# Redesigning a nanobody against a Dyella DUF3630 protein

The target is a DUF3630 family protein from Dyella, or possibly one domain of it. Its site spans a helix, neighbouring strands and the loops around them. The binder is a 113-residue nanobody, with both chains numbered sequentially rather than by an antibody scheme.

Target: MEQFVVRSAVASSDRPTLKFLGDHRAPGFPGVLAILEGRLSGFRTSGSWPAPDDFLWTCSYDGGSFELSDDWGGLFILPLSAAERVLDEVSEALVASGSFERTTEND

Starting nanobody: EVQLVESGGGVVQPGGSLRLSCVASRITSRLLLMAWYRQTPGNQRDWLATIDDDDETQYADSVKGRFTVSRDNAKNTVYLQMNSLRPEDTALYYCRDPFTNYWGQGTLVTVSS

Predicted complex (target, then binder):
Amino acid sequence: MEQFVVRSAVASSDRPTLKFLGDHRAPGFPGVLAILEGRLSGFRTSGSWPAPDDFLWTCSYDGGSFELSDDWGGLFILPLSAAERVLDEVSEALVASGSFERTTEND
Amino acid sequence: EVQLVESGGGVVQPGGSLRLSCVASRITSRLLLMAWYRQTPGNQRDWLATIDDDDETQYADSVKGRFTVSRDNAKNTVYLQMNSLRPEDTALYYCRDPFTNYWGQGTLVTVSS
């Protein structure tokens, strides 16, 4: 069971985000985009490669839009619209998949 | 059920060539993005090359000009043509689908005289 945290906008200068814990590129780490594609209604995505070995996916679905950022520094979901709804529905989809659980992060 | 299988590794002399294959066993309706990596013991997997659904490619500087990635979508296969091989190219070679984070089990390339 892999874990993720949802970070609120601390100091109000940052938008809320979802960060996956663990080694997101390890063999056997669940495919987040494949899970969301199967569970979010109207899911669409397009990718870009802003640097070698960095993958940025722009995603939309009926509830809003977000980016999935995959590089060696981490795996993140960054809402582009309807941040609270997106994070709630993405969290619910990840938990419902049976592959992830939401947890809390110490600083 | 969805698997990536690398093949084509082996022992080759310096200056030689090998062609690796990565076969995807999944039927999909989305963009096929595939990447090649390699790994030596005790080290992180190093990115080598990426090919996207439009056949646009990118290469790590260490292999640019020597390695070429290509694809045959009818066979769900991505290839890595490796030319002018050097002893430092000895590694376990993996393909990865970044969309699913599926990795193959790897194919061993040994460049030795």

All structures and binding effects here are computed, not measured.

At the start, the nanobody's CDR3 lies across target L33, A34 and E37 on the helix, F55 and W57 on a strand, and the loop around R25. CDR1 and CDR2 meet target W49, while framework residues reach target P27, P52 and D53. Each trial mutates the best design so far, which I call the template.

## Trial 1: D52M

The D52M variant looks like neither a better nor a worse binder than the template in the prediction. In CDR2, D52 hydrogen-bonds to target W49 and packs against it. Methionine gives up that bond and rests on target G47 and W49. Binder T50 and Q58 also reach W49, while binder L33 loses W49 and F55. The gains and losses seem to cancel, and D52 stays.

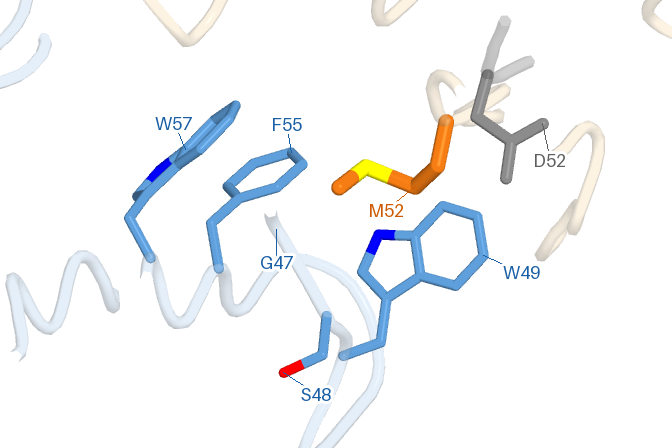
D52M beside target G47, W49 and F55, with the old side chain gray, the new one orange and target residues blue. In every panel, a dashed line is a polar contact in that particular model; the text goes by what most predictions agree on, which may be fewer bonds.

## Trial 2: R30S, T50N, R96Q and F99Q

R30S, T50N, R96Q and F99Q together give a much worse predicted binder. No reliable pose emerges, so I can only read what is removed. Binder R30 and T50 hardly reach the target, but R96 forms a salt bridge with target D70, and F99 covers target L33, A34, E37 and W57. Glutamine supplies neither charge nor ring, which makes those two changes the likelier culprits.

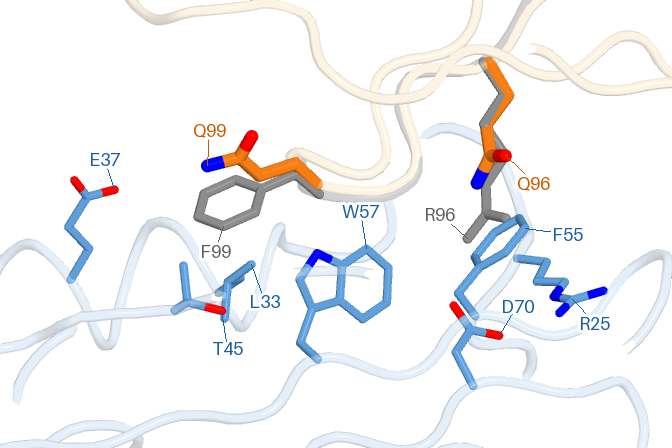
F99Q and R96Q with target R25, L33, E37, W57 and D70.

## Trial 3: L33G, R96N, F99L and N101F

With L33G, R96N, F99L and N101F, predicted binding is far inferior to the template's. Again the complex cannot be placed with confidence. Glycine removes the CDR1 side chain that lay on target W49, F55 and W57, and positions 96 and 99 lose their charge and ring. Phenylalanine cannot reproduce N101's hydrogen bonds to the target backbone at H24, A26 and F29. Any of these could contribute.

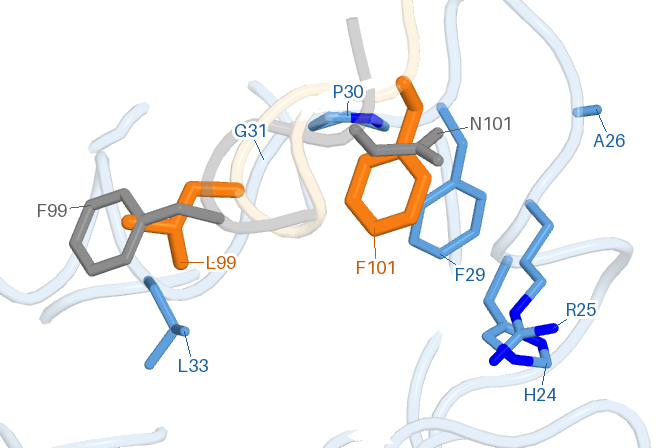
F99L and N101F, overlaid on the template's pose, with target H24, A26, F29 and L33.

## Trial 4: L33D, E56I, P98F and F99W

According to the prediction, the variant with L33D, E56I, P98F and F99W binds better than the template. W99 keeps target L33 and E37, extends to F43 and T45, and makes a main-chain hydrogen bond with target A34. Proline 98 touched only target F55, whereas phenylalanine covers W57 too. Binder D33 trades the leucine's broad packing for a hydrogen bond and contact with W57. Position 56 has no steady contact before or after.

Larger rings plausibly fill this hydrophobic surface better, outweighing the hydrogen bonds that binder N101 and W103 lose to target H24 and R25. The credit cannot be divided here, and all four mutations enter the template.

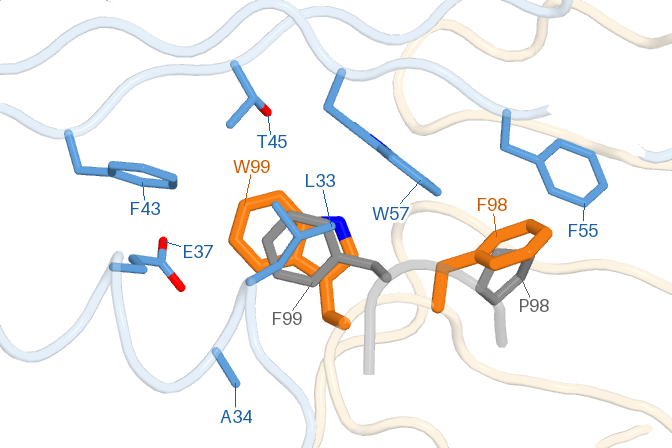
F99W and P98F against target L33, F43, T45, F55 and W57.

## Trial 5: W99F

For the W99F variant, binding probably deteriorates sharply. Tryptophan spanned target L33, E37, F43 and T45, and with phenylalanine there is no trustworthy pose. This single reversion suggests that the template depends on the larger indole. Context matters, though, since F99 did support a pose in the starting design.

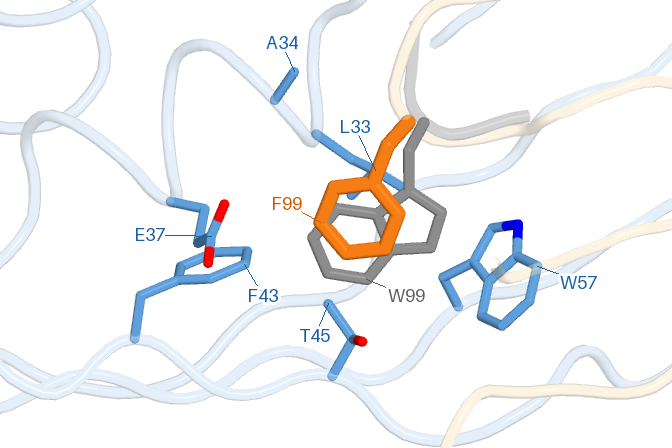
W99F with target L33, A34, E37, F43 and T45.

## Trial 6: D33L, D54G, Q58G and W99Y

The variant with D33L, D54G, Q58G and W99Y looks like a worse binder in the model. Y99 keeps the main-chain bond to target A34 and adds a hydrogen bond to E37, but no longer reaches F43 or T45. Leucine 33 lies on target W49 and W57 without the aspartate's hydrogen bond. G58 gives up target W49, and position 54 stays clear of the interface. The new polar contact apparently cannot cover these losses.

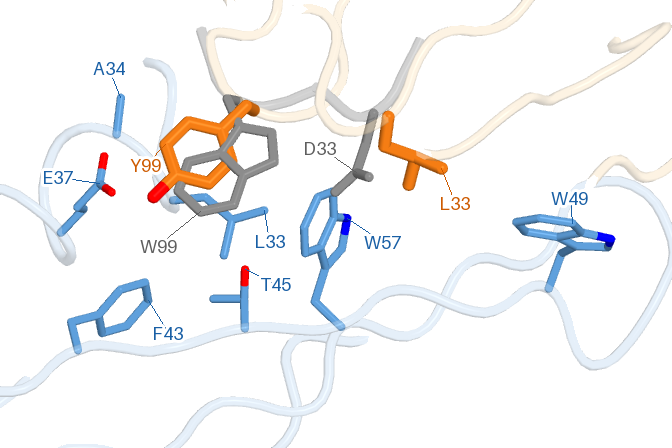
W99Y and D33L with target E37, F43, T45, W49 and W57.

## Trial 7: D33W, T50S, D52E and T100V

D33W, T50S, D52E and T100V make a much worse binder by prediction. W33 packs against target T45 and W57 but drops the hydrogen bond to W57. V100 only grazes the target, losing the main-chain bond that T100 made with target G31. S50, like the threonine, contacts target W49, and E52 now settles there too. The lost bonds may matter, but with new ones forming elsewhere, the contacts do not explain so large a drop.

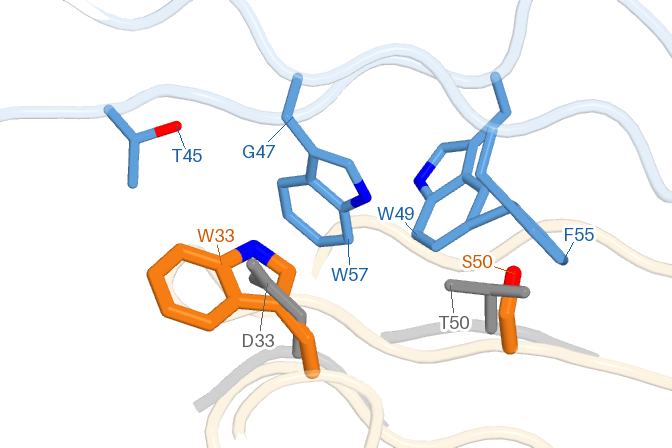
D33W and T50S near target T45, W49 and W57.

## Trial 8: T50S, D52G, R96S and T100K

When T50S, D52G, R96S and T100K are combined, computed binding is far inferior. The model offers no dependable pose. Serine 96 cannot form the salt bridge to target D70, and lysine puts a long, charged chain where T100 sat against target G31. The CDR2 changes trim side chains near target W49. I suspect CDR3, though nothing is isolated.

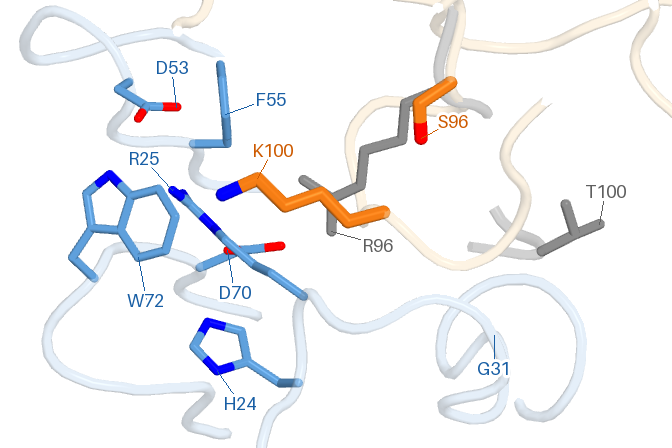
T100K and R96S, overlaid on the template's pose, with target R25, G31 and D70.

## Trial 9: R96L

R96L is predicted to bind worse than the template. The arginine sits near target R25, a like charge, while pairing with target D70. Leucine removes both interactions and makes no steady contact. Binder D33 also loses its packing on target W57, and T100 its bond to target G31. I infer that the salt bridge is worth more than the repulsion costs, and that it helps seat neighbouring residues.

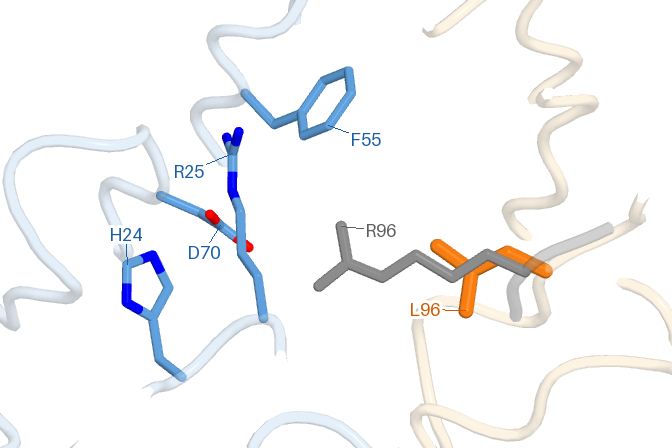
R96L with target R25, F55 and D70.

## Trial 10: Q58V

With Q58V, binding probably improves. Glutamine lay against target W49, whereas valine fits against target P50, A51 and P52. A compact, branched hydrocarbon plausibly suits those proline rings and the alanine methyl. Nearby, binder D52 gains target P50 and F55, and binder D33 gains F55, although framework W47 loses it. V58 joins the template.

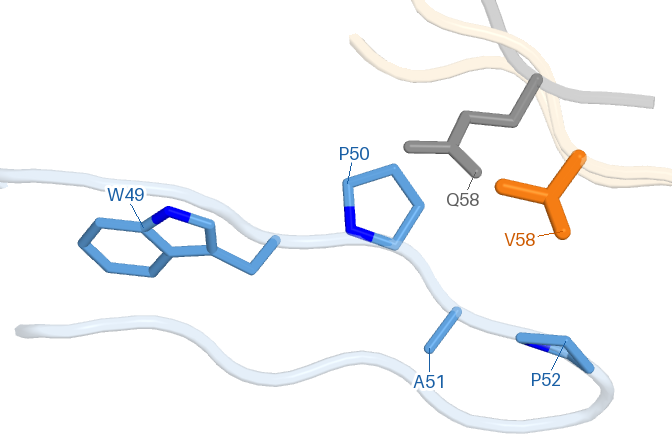
Q58V with target W49, P50, A51 and P52.

## Trial 11: T50S and D52N

The T50S and D52N variant looks like a better binder in the prediction. S50 keeps the threonine's contact with target F55. N52 retains target P50 and F55 and adds a hydrogen bond to the backbone of target S48, while binder D53 gains one to S48 as well. Asparagine can donate a hydrogen bond where aspartate normally only accepts, which may explain the gain. The two mutations are not separated, and both are carried forward.

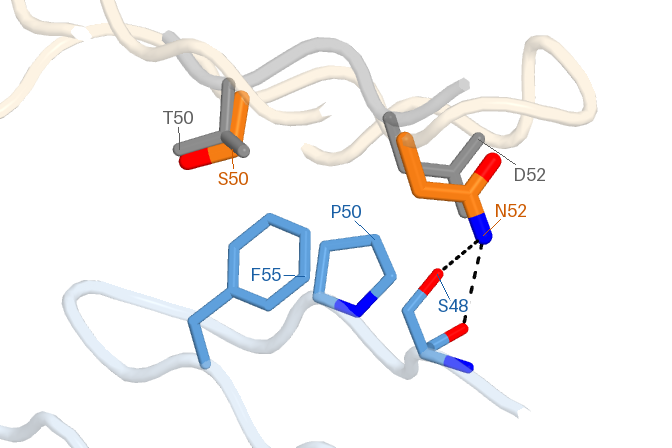
D52N and T50S with target S48, P50 and F55.

## Trial 12: S50G

S50G gives a much worse predicted binder. Serine rested on target F55, while glycine merely brushes target W49. Binder N52 and D53 both lose their bonds to target S48, N52 leaves P50, and binder V58 and F98 pick up W49. The small side chain seems to hold CDR2 in register, perhaps also by limiting backbone flexibility.

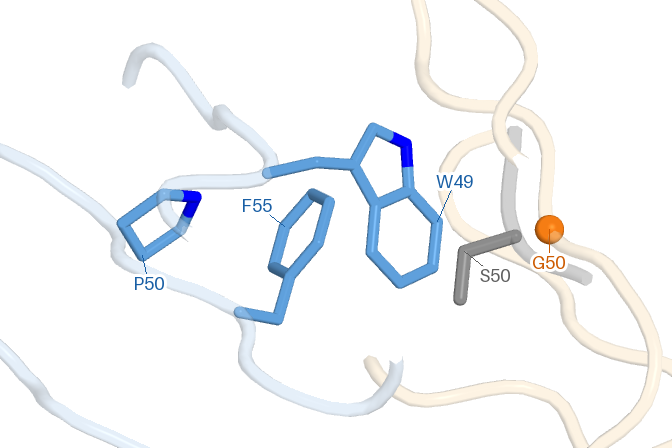
S50G with target W49, P50 and F55.

## Trial 13: D33L and W99F

Set against the template, the D33L and W99F variant has inferior predicted binding. Leucine 33 touches more of the target, adding S48 and P50, but cannot hydrogen-bond to W57. F99 still reaches target F43, yet loses T45 and the main-chain bond to A34. Binder S50 and N52 leave target F55, and binder D53 releases S48. Broader hydrophobic contact seems a poor exchange for these specific interactions.

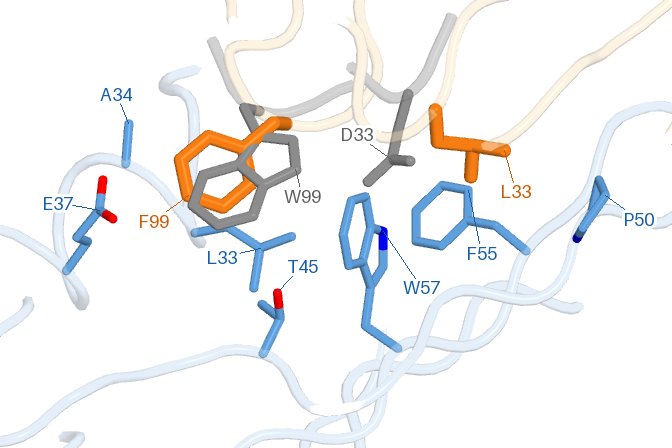
W99F and D33L with target A34, T45, P50, F55 and W57.

## Trial 14: R30S, D33L, V58K and W99F

The model has the R30S, D33L, V58K and W99F variant binding far worse. Position 30 loses only a glancing contact with target E37. Leucine 33 gives up target F55 and the W57 hydrogen bond, and F99 falls short of target F43 and T45. K58 leaves the proline stretch to pack on target W49 and bond to its backbone. Binder S50, N52 and I56 also move onto W49, suggesting that CDR2 has slipped.

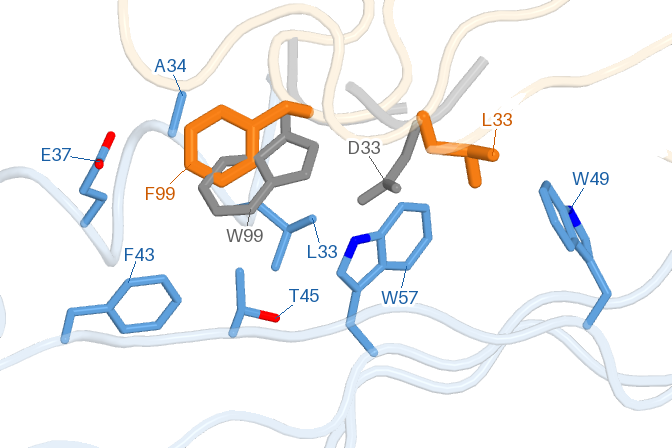
W99F and D33L with target F43, T45, W49 and W57.

## Trial 15: V58K

For V58K alone, binding probably deteriorates. Lysine still touches target P50 and A51 but loses P52. A flexible, charged side chain likely fits this nonpolar patch less snugly than valine, so V58 stays.

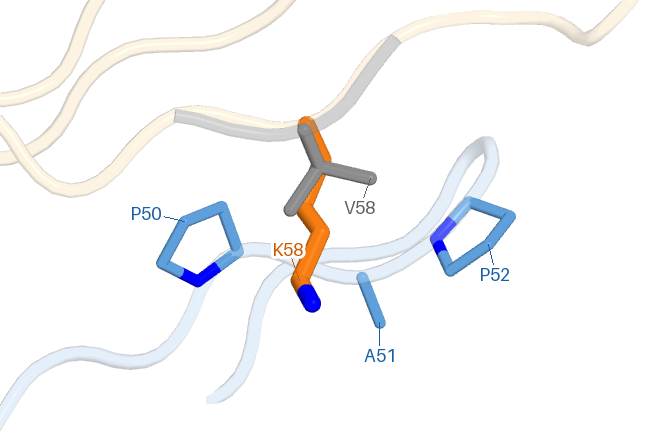
V58K with target P50, A51 and P52.

## Trial 16: D33L and W99I

The D33L and W99I variant looks like a much worse binder in the model. I99 keeps the main-chain bond to target A34 and touches target L33, but misses E37, F43 and T45. Binder L33 contacts only target W57, and binder N52 exchanges target S48 and P50 for W49. Isoleucine is hydrophobic, but probably lacks the reach needed here.

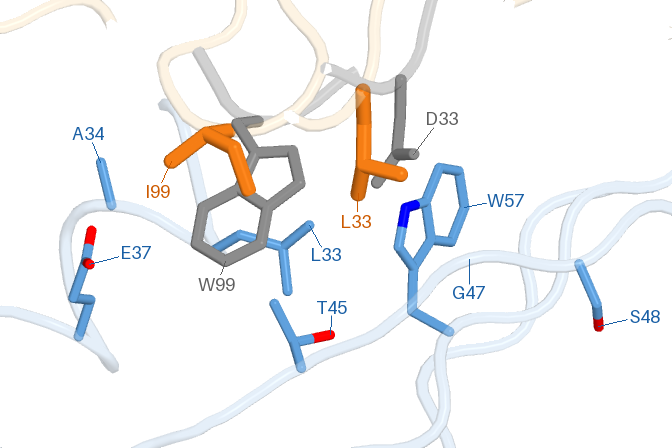
W99I and D33L with target L33, E37, T45 and W57.

## Trial 17: D33Y and W99Y

D33Y with W99Y yields a far worse predicted binder. Y33 forms hydrogen bonds to target T45 and the G47 backbone, but loses F55 and the bond to W57. Y99 bonds to target E37 while giving up F43 and T45. Binder N52 again abandons target S48 and P50. The tyrosines find partners, but apparently at the expense of the template's fit.

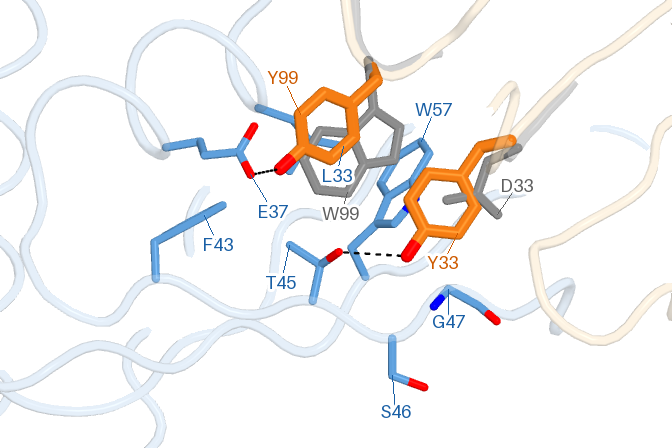
W99Y and D33Y with target E37, F43, T45, G47 and W57.

## Trial 18: S50T, D53S, V58G and W99N

With S50T, D53S, V58G and W99N, computed binding is far inferior. N99 retains only target L33 and the main-chain bond to A34. G58 vacates the proline stretch, and S53 loses the bond to target S48. T50 keeps target F55 and adds W49. Both the helix and the proline stretch lose cover, which could account for the drop.

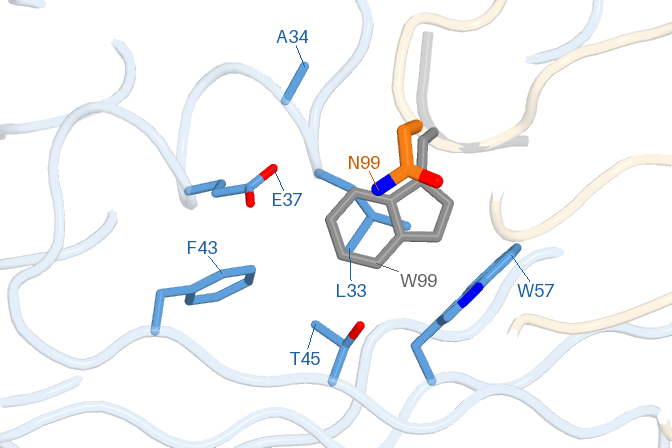
W99N with target L33, A34, E37, F43 and T45.

## The resulting design

The best design overall comes from trial 11 and carries L33D, T50S, D52N, E56I, Q58V, P98F and F99W. It is predicted to bind far better than the start, with a confidently modelled interface.

Final nanobody: EVQLVESGGGVVQPGGSLRLSCVASRITSRLLDMAWYRQTPGNQRDWLASINDDDITVYADSVKGRFTVSRDNAKNTVYLQMNSLRPEDTALYYCRDFWTNYWGQGTLVTVSS

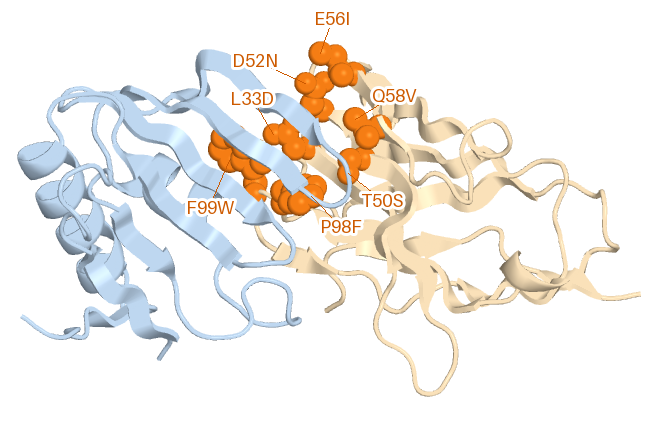
The whole final complex, with the target pale blue, the binder pale orange and side chains that differ from the start as orange spheres.

## What this target wants

In CDR3, the predictions favor tryptophan at 99, spanning target L33, E37, F43 and T45, and arginine at 96, paired with target D70. Single mutations support both choices. F98 and D33 suit target F55 and W57, the aspartate adding a hydrogen bond, though neither is tested alone.

In CDR2, they favor a small side chain at 50 against target F55, and valine at 58 on target P50, A51 and P52. Between these, polar N52 and D53 bond to target S48, and I56 rests on P50. Binder N101 and W103 hold the target backbone at R25, A26 and F29, while framework W47 covers target P52 and D53.

The predictions argue against shrinking residue 99, removing the charge at 96, glycine at 50 and lysine at 58. Replacing D33 with leucine or an aromatic residue also fares badly, though always alongside other changes. New contacts alone are a poor guide: once CDR2 is seated on target S48 and P50, a drift toward W49 repeatedly accompanies weaker predicted binding.